Mutating a minibinder against a Lactococcus acetyltransferase

The target, a GNAT-family acetyltransferase from Lactococcus: MKERGAMKTELRLAKDTDLDTVISIIEDARHFLAISGSDQWQHSPYPARSDLAQDIFLGFGHLFIVDHQIAGYVALISGENPYYDKLSHGKWLESETGEIIEIGRMALLSDYRGRGLSKAFYQSIFTLAFRKNYKDLRLWTHPKNSVQQHLFLREGFKKVGILDFEGERWAYQKLL

The starting binder, a helical protein of 79 residues: MTKEEKKAKFIAEFIAFLAEGDLEKAKEFLEEAKKILESGDVEKLIKFLKKHPAKVNYLVNLYREGKLTKEEVIKKLLE

This is the structural model for those sequences.
């Protein structure tokens, strides 16, 4: 068994100096979604520079690193979200311990797609979240985004209801 | 000006810098606030922003779109 032959992955907090890089990652993902025929991120400035600046300033923005190279971006958002009280057609899973973290604005660079790295990306998120006592992981997606829905289920998330957050969203939750 | 009004004013300035995506200006303003406010008050402001990211995002978006003035942001923070 080779102890140092394995792919190295990690999440690193995005620094203020990373903002342009983060913008580039999001624009790469926006372009991919456009040529794939998806409506996601196509009809407004979202995710705009100001959204990504907020992520970084508030300490939510993270870079996904593969073998010492930037491969992607994710926002891990803590704090209160009043829309959680608006869940319908289900209930949040009960958690006795741990804080809630929302996963958003997740993107892989083009060069890292199609290599099975989305599973490694999620595992890096779960490892960081567990270490920081964020054991209630939440995310949502559009009802028509079946690709993301299948990925969420594969990664152990469960559909827990519907949120009306500027339109219908299917809400998913994973307890670590 | 009350302590809460002072905090709301400083948060509104943050909202304006974040609306432009100007992290350098936002950080510089934070360092200026440390010189003016009491020890620990800046940390409380940051803790508040991190605790209420949805509210921060709402105010940033409305300000960026020209739908709120700084004065209106202050009023909403005091509600």
């Amino acid at each position: 068994m080779k102890e140092r032959g394995a792919m190295k992955t990690e999440l690193r907090l995005a620094k203020d100096t990373d903002l342009d890089t983060v913008i580039s990652i999001i624009e790469d993902a926006r372009h991919f979604l456009a040529i794939s025929g998806s409506d996601q991120w196509q009809h407004s400035p979202y995710p705009a520079r100001s959204d990504l600046a907020q992520d970084i300033f508030l300490g939510f923005g993270h870079l996904f690193i593969v073998d010492h190279q930037i491969a992607g971006y994710v926002a891990l958002i803590s704090g209160e979200n009043p829309y959680y009280d608006k869940l319908s057609h289900g209930k949040w899973l009960e958690s006795e311990t741990g804080e809630i973290i929302e996963i958003g604005r997740m993107a892989l660079l083009s060069d890292y797609r199609g290599r099975g790295l989305s599973k490694a990306f999620y595992q890096s998120i779960f490892t960081l979240a567990f270490r920081k006592n964020y054991k209630d992981l939440r995310l949502w997606t559009h009802p028509k985004n079946s690709v993301q829905q299948h990925l969420f289920l594969r990664e152990g998330f469960k559909k827990v209801g519907i949120l009306d957050f500027e339109g219908e969203r299917w809400a998913y939750q994973k307890l670590l | 000006m009350t302590k809460e009004e002072k905090k709301a004013k400083f948060i509104a300035e943050f909202i304006a810098f974040l609306a432009e995506g100007d992290l350098e200006k936002a950080k510089e303003f934070l360092e200026e606030a440390k010189k003016i406010l009491e020890s620990g008050d800046v940390e409380k402001l940051i803790k508040f922003l991190k605790k209420h990211p949805a509210k921060v995002n709402y105010l940033v978006n409305l300000y960026r779109e020209g739908k709120l003035t700084k004065e209106e942001v202050i009023k909403k923070l005091l509600e």

The site centers on a target helix carrying S50, D51, Q54, F57 and L58. The target's D16 and L19 flank one side, and its F60, I77 and the loop around E80 flank the other. All structures, and all verdicts on binding, are computed rather than measured. Each mutant is made from the best binder so far, called the parent sequence, and compared with it.

After P53L and V60Q, the binder is predicted to hold the target far more loosely than the parent sequence does. In the parent, both positions lie in helix 4: P53 rests against target F60, I77 and G79, and V60 against target Q54. The mutant has no reliable docked structure, so the damage cannot be traced.

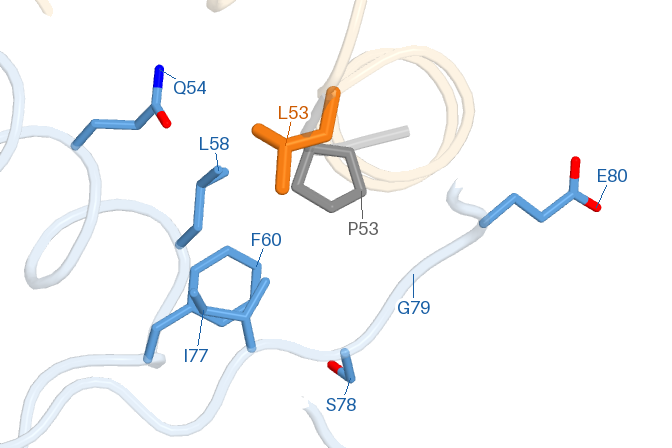
P53L near target F60, I77 and G79, with the old side chain gray, the new one orange and target residues blue. Each close-up shows one of several predicted models, with close polar atoms joined by dashes; the discussion ignores those that don't recur across predictions.

The predicted affinity of the K50L, N57I mutant comes out far behind the parent's. Binder K50, in helix 3, leans on target L58, while binder N57, in helix 4, hydrogen-bonds to target D51 and Q54. Isoleucine's side chain cannot make those bonds, a possible cost, though the mutant's placement is too uncertain to check.

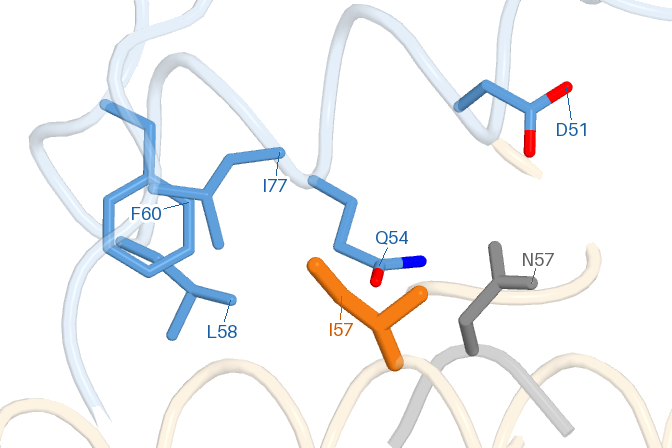
N57I near target D51 and Q54.

By the model's reckoning, the L23A, L49V mutant is a weaker binder than the parent sequence. L23, in helix 2, reaches target D16, L19, A53, I56 and F57. Alanine keeps no steady contact, and the binder docks differently. Position 49 only grazes the target either way, so the lost leucine at 23 is the likelier cause.

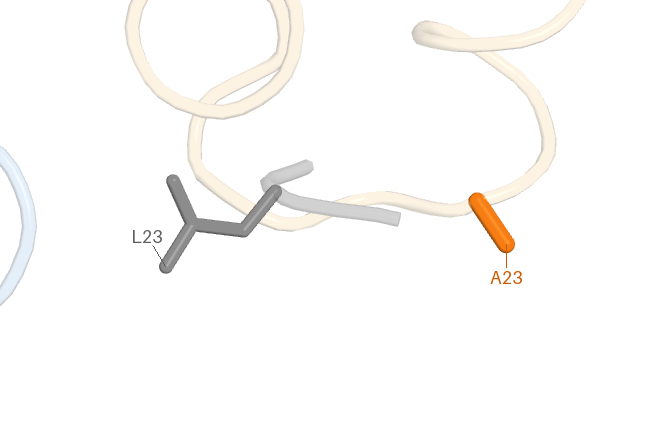
L23A, with the old binder laid onto the new pose and no target residue close enough to draw.

With F14M and K51V, the modelled grip is much looser than the parent's. F14, in helix 1, lies against target F57, and binder K51 meets target E80 through packing and a backbone hydrogen bond. No trustworthy complex emerges to show which mutation matters.

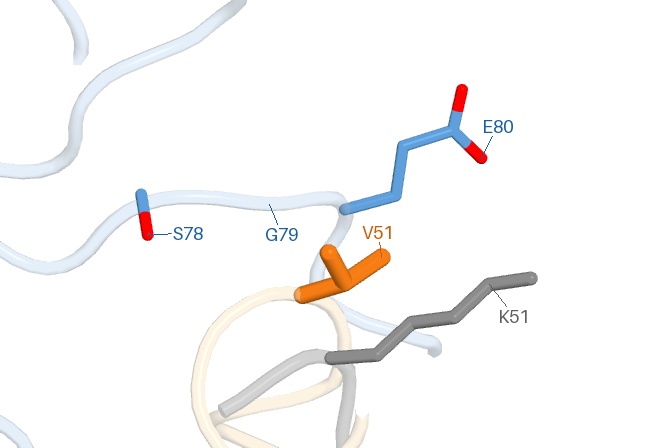
K51V beside target S78, G79 and E80.

In computed affinity, the P53Y, V56Y mutant falls well behind the parent sequence. Y53 touches target L58, F60 and I77 but loses proline's contact with G79. Y56 hydrogen-bonds to target Q54, which valine only brushed, while binder N57 loses its bond to target D51. The large rings may fit poorly despite their new contacts.

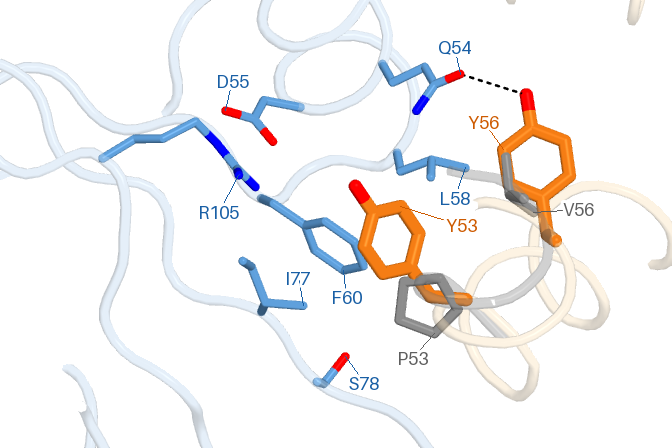
P53Y and V56Y near target Q54, L58, F60 and I77.

The model rates the I46M, V60K mutant a stronger binder than the parent sequence. M46, in helix 3, touches target F57 as isoleucine did. Binder K60 keeps valine's contact with target Q54 and adds a hydrogen bond to S50 and a salt bridge to D51. Binder N57 loses its hydrogen bonds, but the backbone of P53 gains one to target Q54. A long, positive side chain suits this polar, acidic patch and probably explains the gain, although it is not tested alone. Both mutations are carried forward.

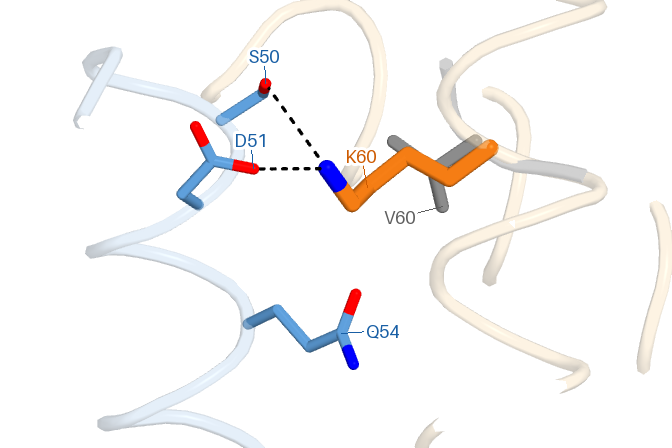
V60K beside target S50, D51 and Q54.

After D22S and A26P, the binder is expected to hold on far more loosely than its new parent. Loop position 22 makes no lasting contact either way, and P26 still touches target F57 as alanine did. However, binder L23 loses target I56 and F57, perhaps because proline distorts helix 2.

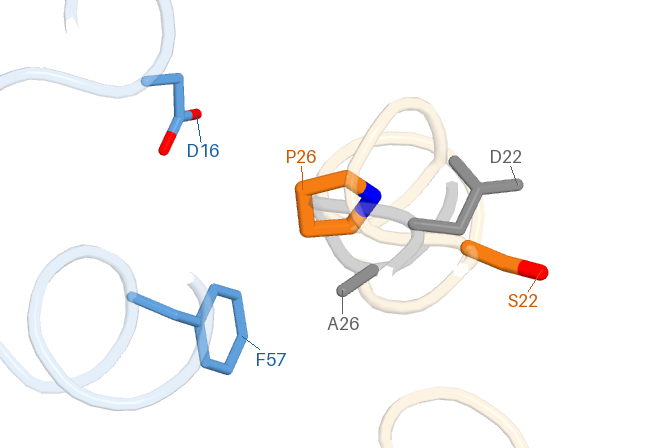
A26P and D22S with target D16 and F57.

The predicted affinity of the A26G, R64S mutant trails the parent's. Glycine gives up alanine's contact with target F57 and tends to loosen helices. Serine at 64, in helix 4, barely reaches target S50, to which arginine hydrogen-bonded. Either loss could account for the decline.

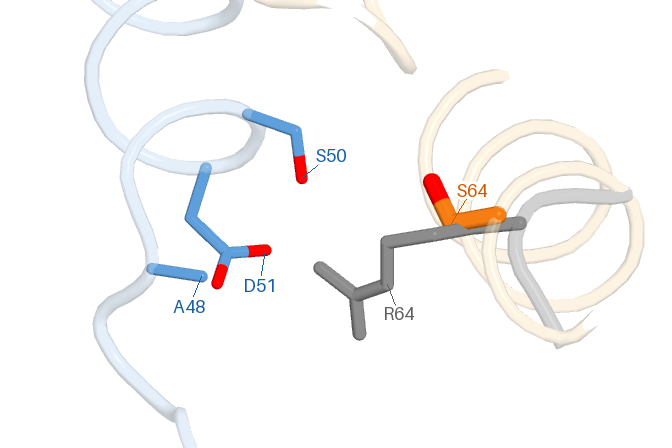
R64S near target A48, S50 and D51.

By the model's estimate, the L23P, K60F mutant is a much weaker binder than the parent sequence. It cannot be docked with confidence. Proline removes the leucine that fits among target L19, I56 and F57, and phenylalanine cannot form a salt bridge with target D51, so both are suspect.

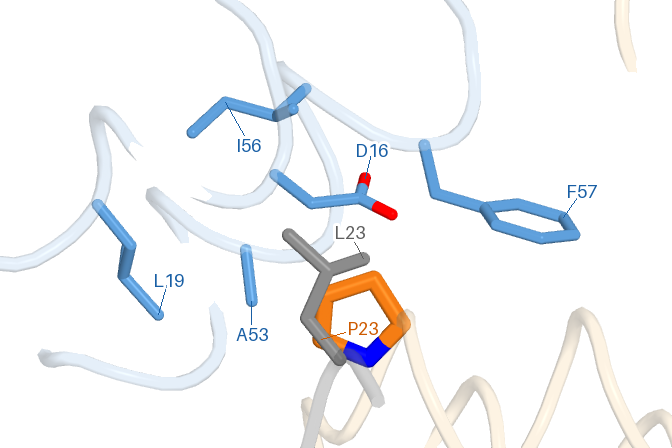
L23P with target D16, L19, I56 and F57.

With M46Q and P53L, the predicted hold is far looser than the parent's. Q46 gains a hydrogen bond to the backbone of target F57, but L53 keeps only target F60, and binder K51 loses its backbone bond to target E80. As with tyrosine, a larger residue at 53 seems unable to sit where proline does.

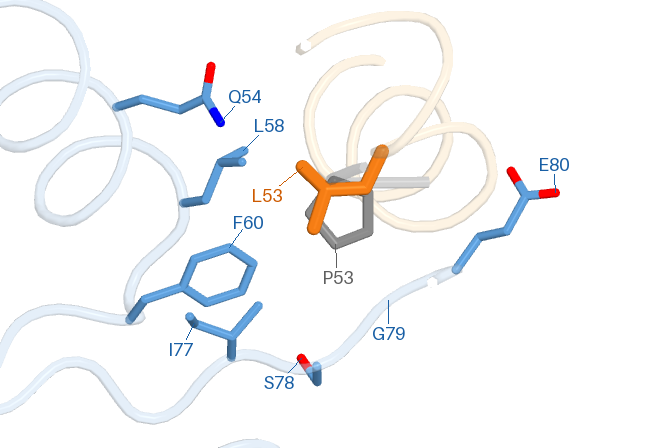
P53L near target F60, I77, G79 and E80.

The computed affinity of the A19V, V56Q mutant lands far below the parent's. Binder A19, in helix 1, only skims target S50, as V56 does target Q54. The mutant has no dependable pose, and such faint contacts do not explain the drop.

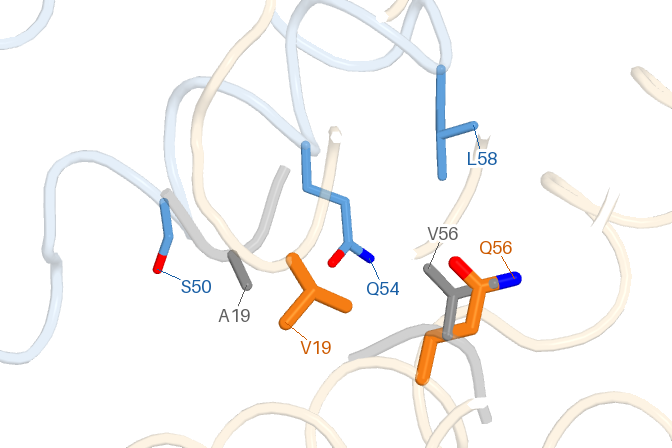
V56Q and A19V near target S50, Q54 and L58, with the mutant laid onto the earlier design's pose.

The F14A, A19K mutant is modelled as a far weaker binder than the parent sequence. Alanine at 14 no longer reaches target F57. K19 settles against target S50, with a backbone hydrogen bond, while binder K60 loses its hold on that serine. The mutant may thus both uncover F57 and crowd out a useful lysine.

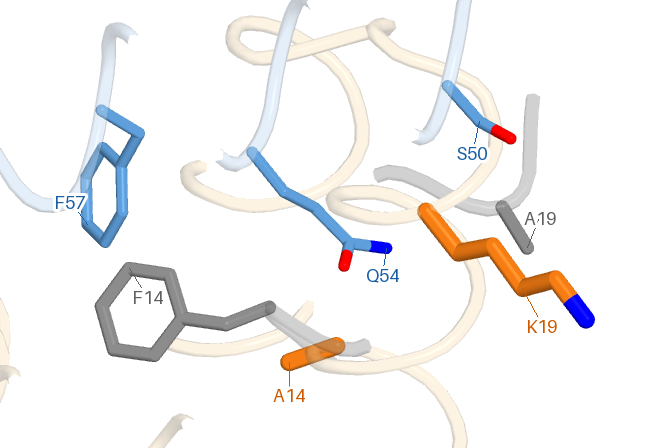
A19K and F14A with target S50, Q54 and F57.

After F14I and F48Y, the binder is predicted to hold the target more tightly than the parent does. I14 retains the contact with target F57, which binder K27 now touches too. Position 48, in helix 3, has no steady target contact before or after. Isoleucine may let the helices close better around F57, though an indirect effect of tyrosine is possible. Both mutations join the parent sequence.

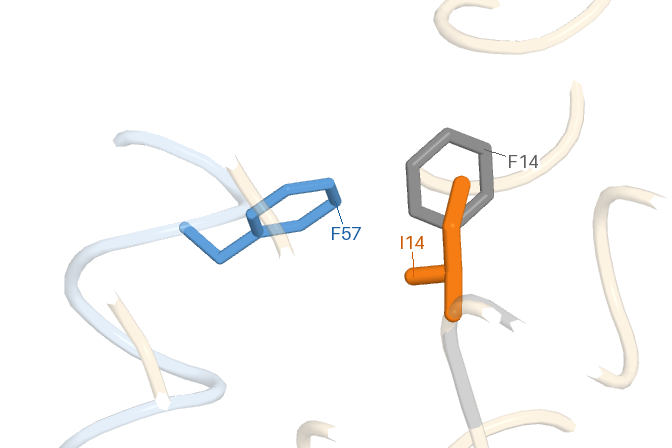
F14I beside target F57.

In predicted affinity, the A19L, K50R mutant comes out far behind this parent. R50 keeps lysine's contact with target L58, bonds to its backbone and reaches target F60. The new leucine hardly touches target S50, yet its neighbor, binder L18, loses target A53 and Q54. Extra bulk at 19 may displace helix 1.

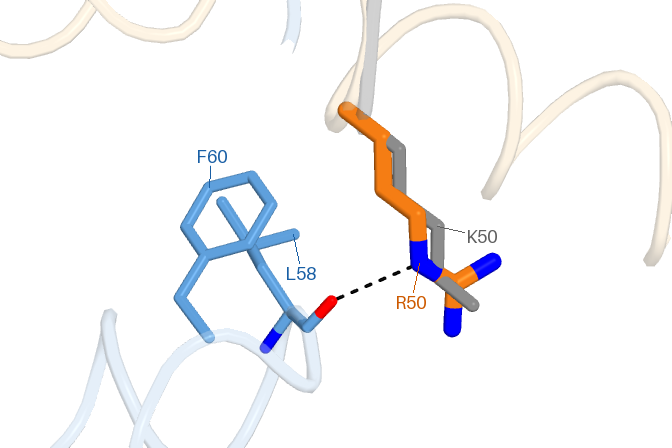
R50, from K50R, is shown beside target L58 and F60.

The model judges the L18Y, L30F mutant a much weaker binder than the parent sequence. Both rings touch target F57, as the leucines did, but Y18 loses target A53 and binder I14 comes away from F57. The space around F57 may be too tight for them.

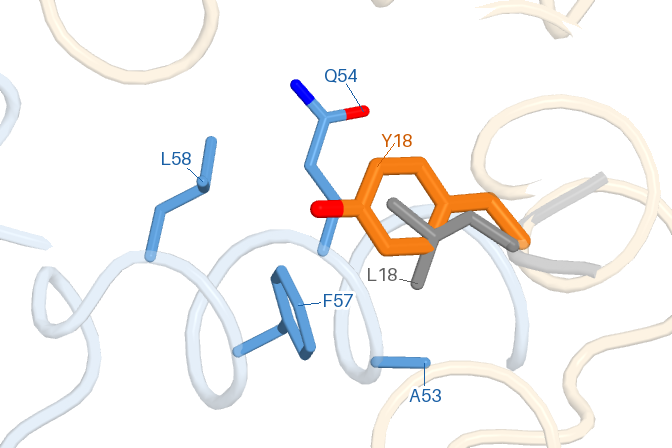
L18Y near target A53, Q54 and F57.

With I14F and A19V, the expected grip is far looser than the parent's. The restored F14 still meets target F57, and V19 only grazes target S50. Binder L18 loses target A53, and binder L23 loses target L19 and I56, suggesting that the hydrophobic cluster has shifted. The two mutations' effects cannot be separated.

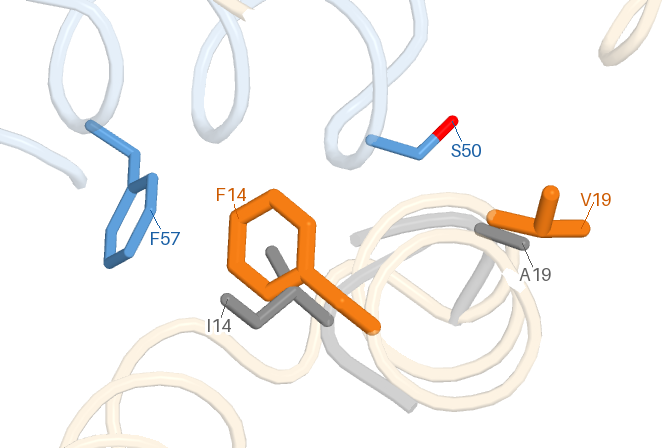
I14F and A19V with target S50 and F57.

The modelled affinity of the A19Y, K51T mutant falls far short of the parent's. T51 preserves the backbone bond to target E80 but loses lysine's packing against it. Y19 scarcely touches target S50, and binder P53 loses its backbone bond to target Q54. Again, bulk at 19 may be partly responsible.

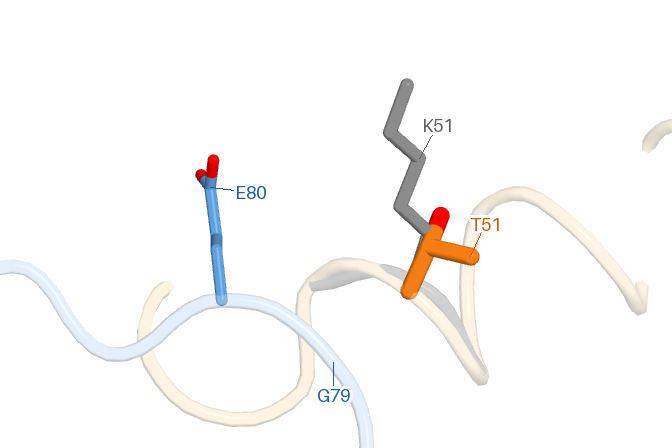
K51T beside target G79 and E80.

The best design overall carries F14I, I46M, F48Y and V60K. It is predicted to bind far better than the starting binder, with a confidently modelled interface.

Its sequence is: MTKEEKKAKFIAEIIAFLAEGDLEKAKEFLEEAKKILESGDVEKLMKYLKKHPAKVNYLKNLYREGKLTKEEVIKKLLE

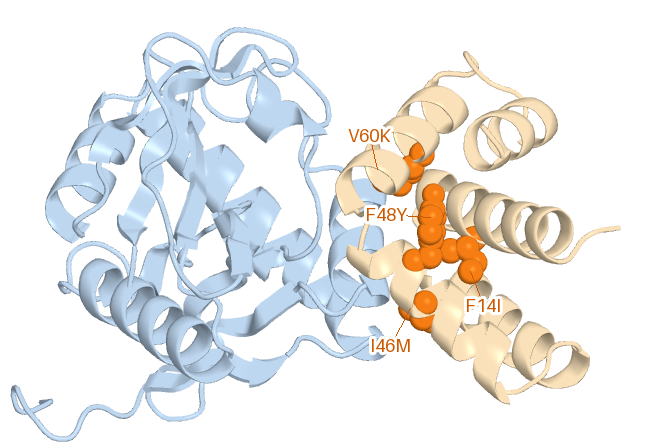
The final complex, with the target pale blue, the binder pale orange and the side chains that differ from the start as orange spheres.

Because mutations always come in pairs, lessons about single positions are inferences. The predictions favor surrounding target F57 with mostly aliphatic side chains: binder I14, L18, L23, A26, L30 and M46, with K27 adding a salt bridge to target D16. At target S50 and D51, they favor long, positive hydrogen-bond donors, binder K60 and R64. They also favor compact P53 against target F60, I77 and G79, with binder K50 on target L58 and binder K51 on target E80.

The changes to avoid, on these predictions, are enlarging binder position 19 or 53, shrinking 14 or 23 to alanine, placing aromatic rings at 18 and 30, and putting proline or glycine into helix 2. Several mutants gain hydrogen bonds and still lose predicted affinity, so a new contact appears worthwhile only when the packing around it survives.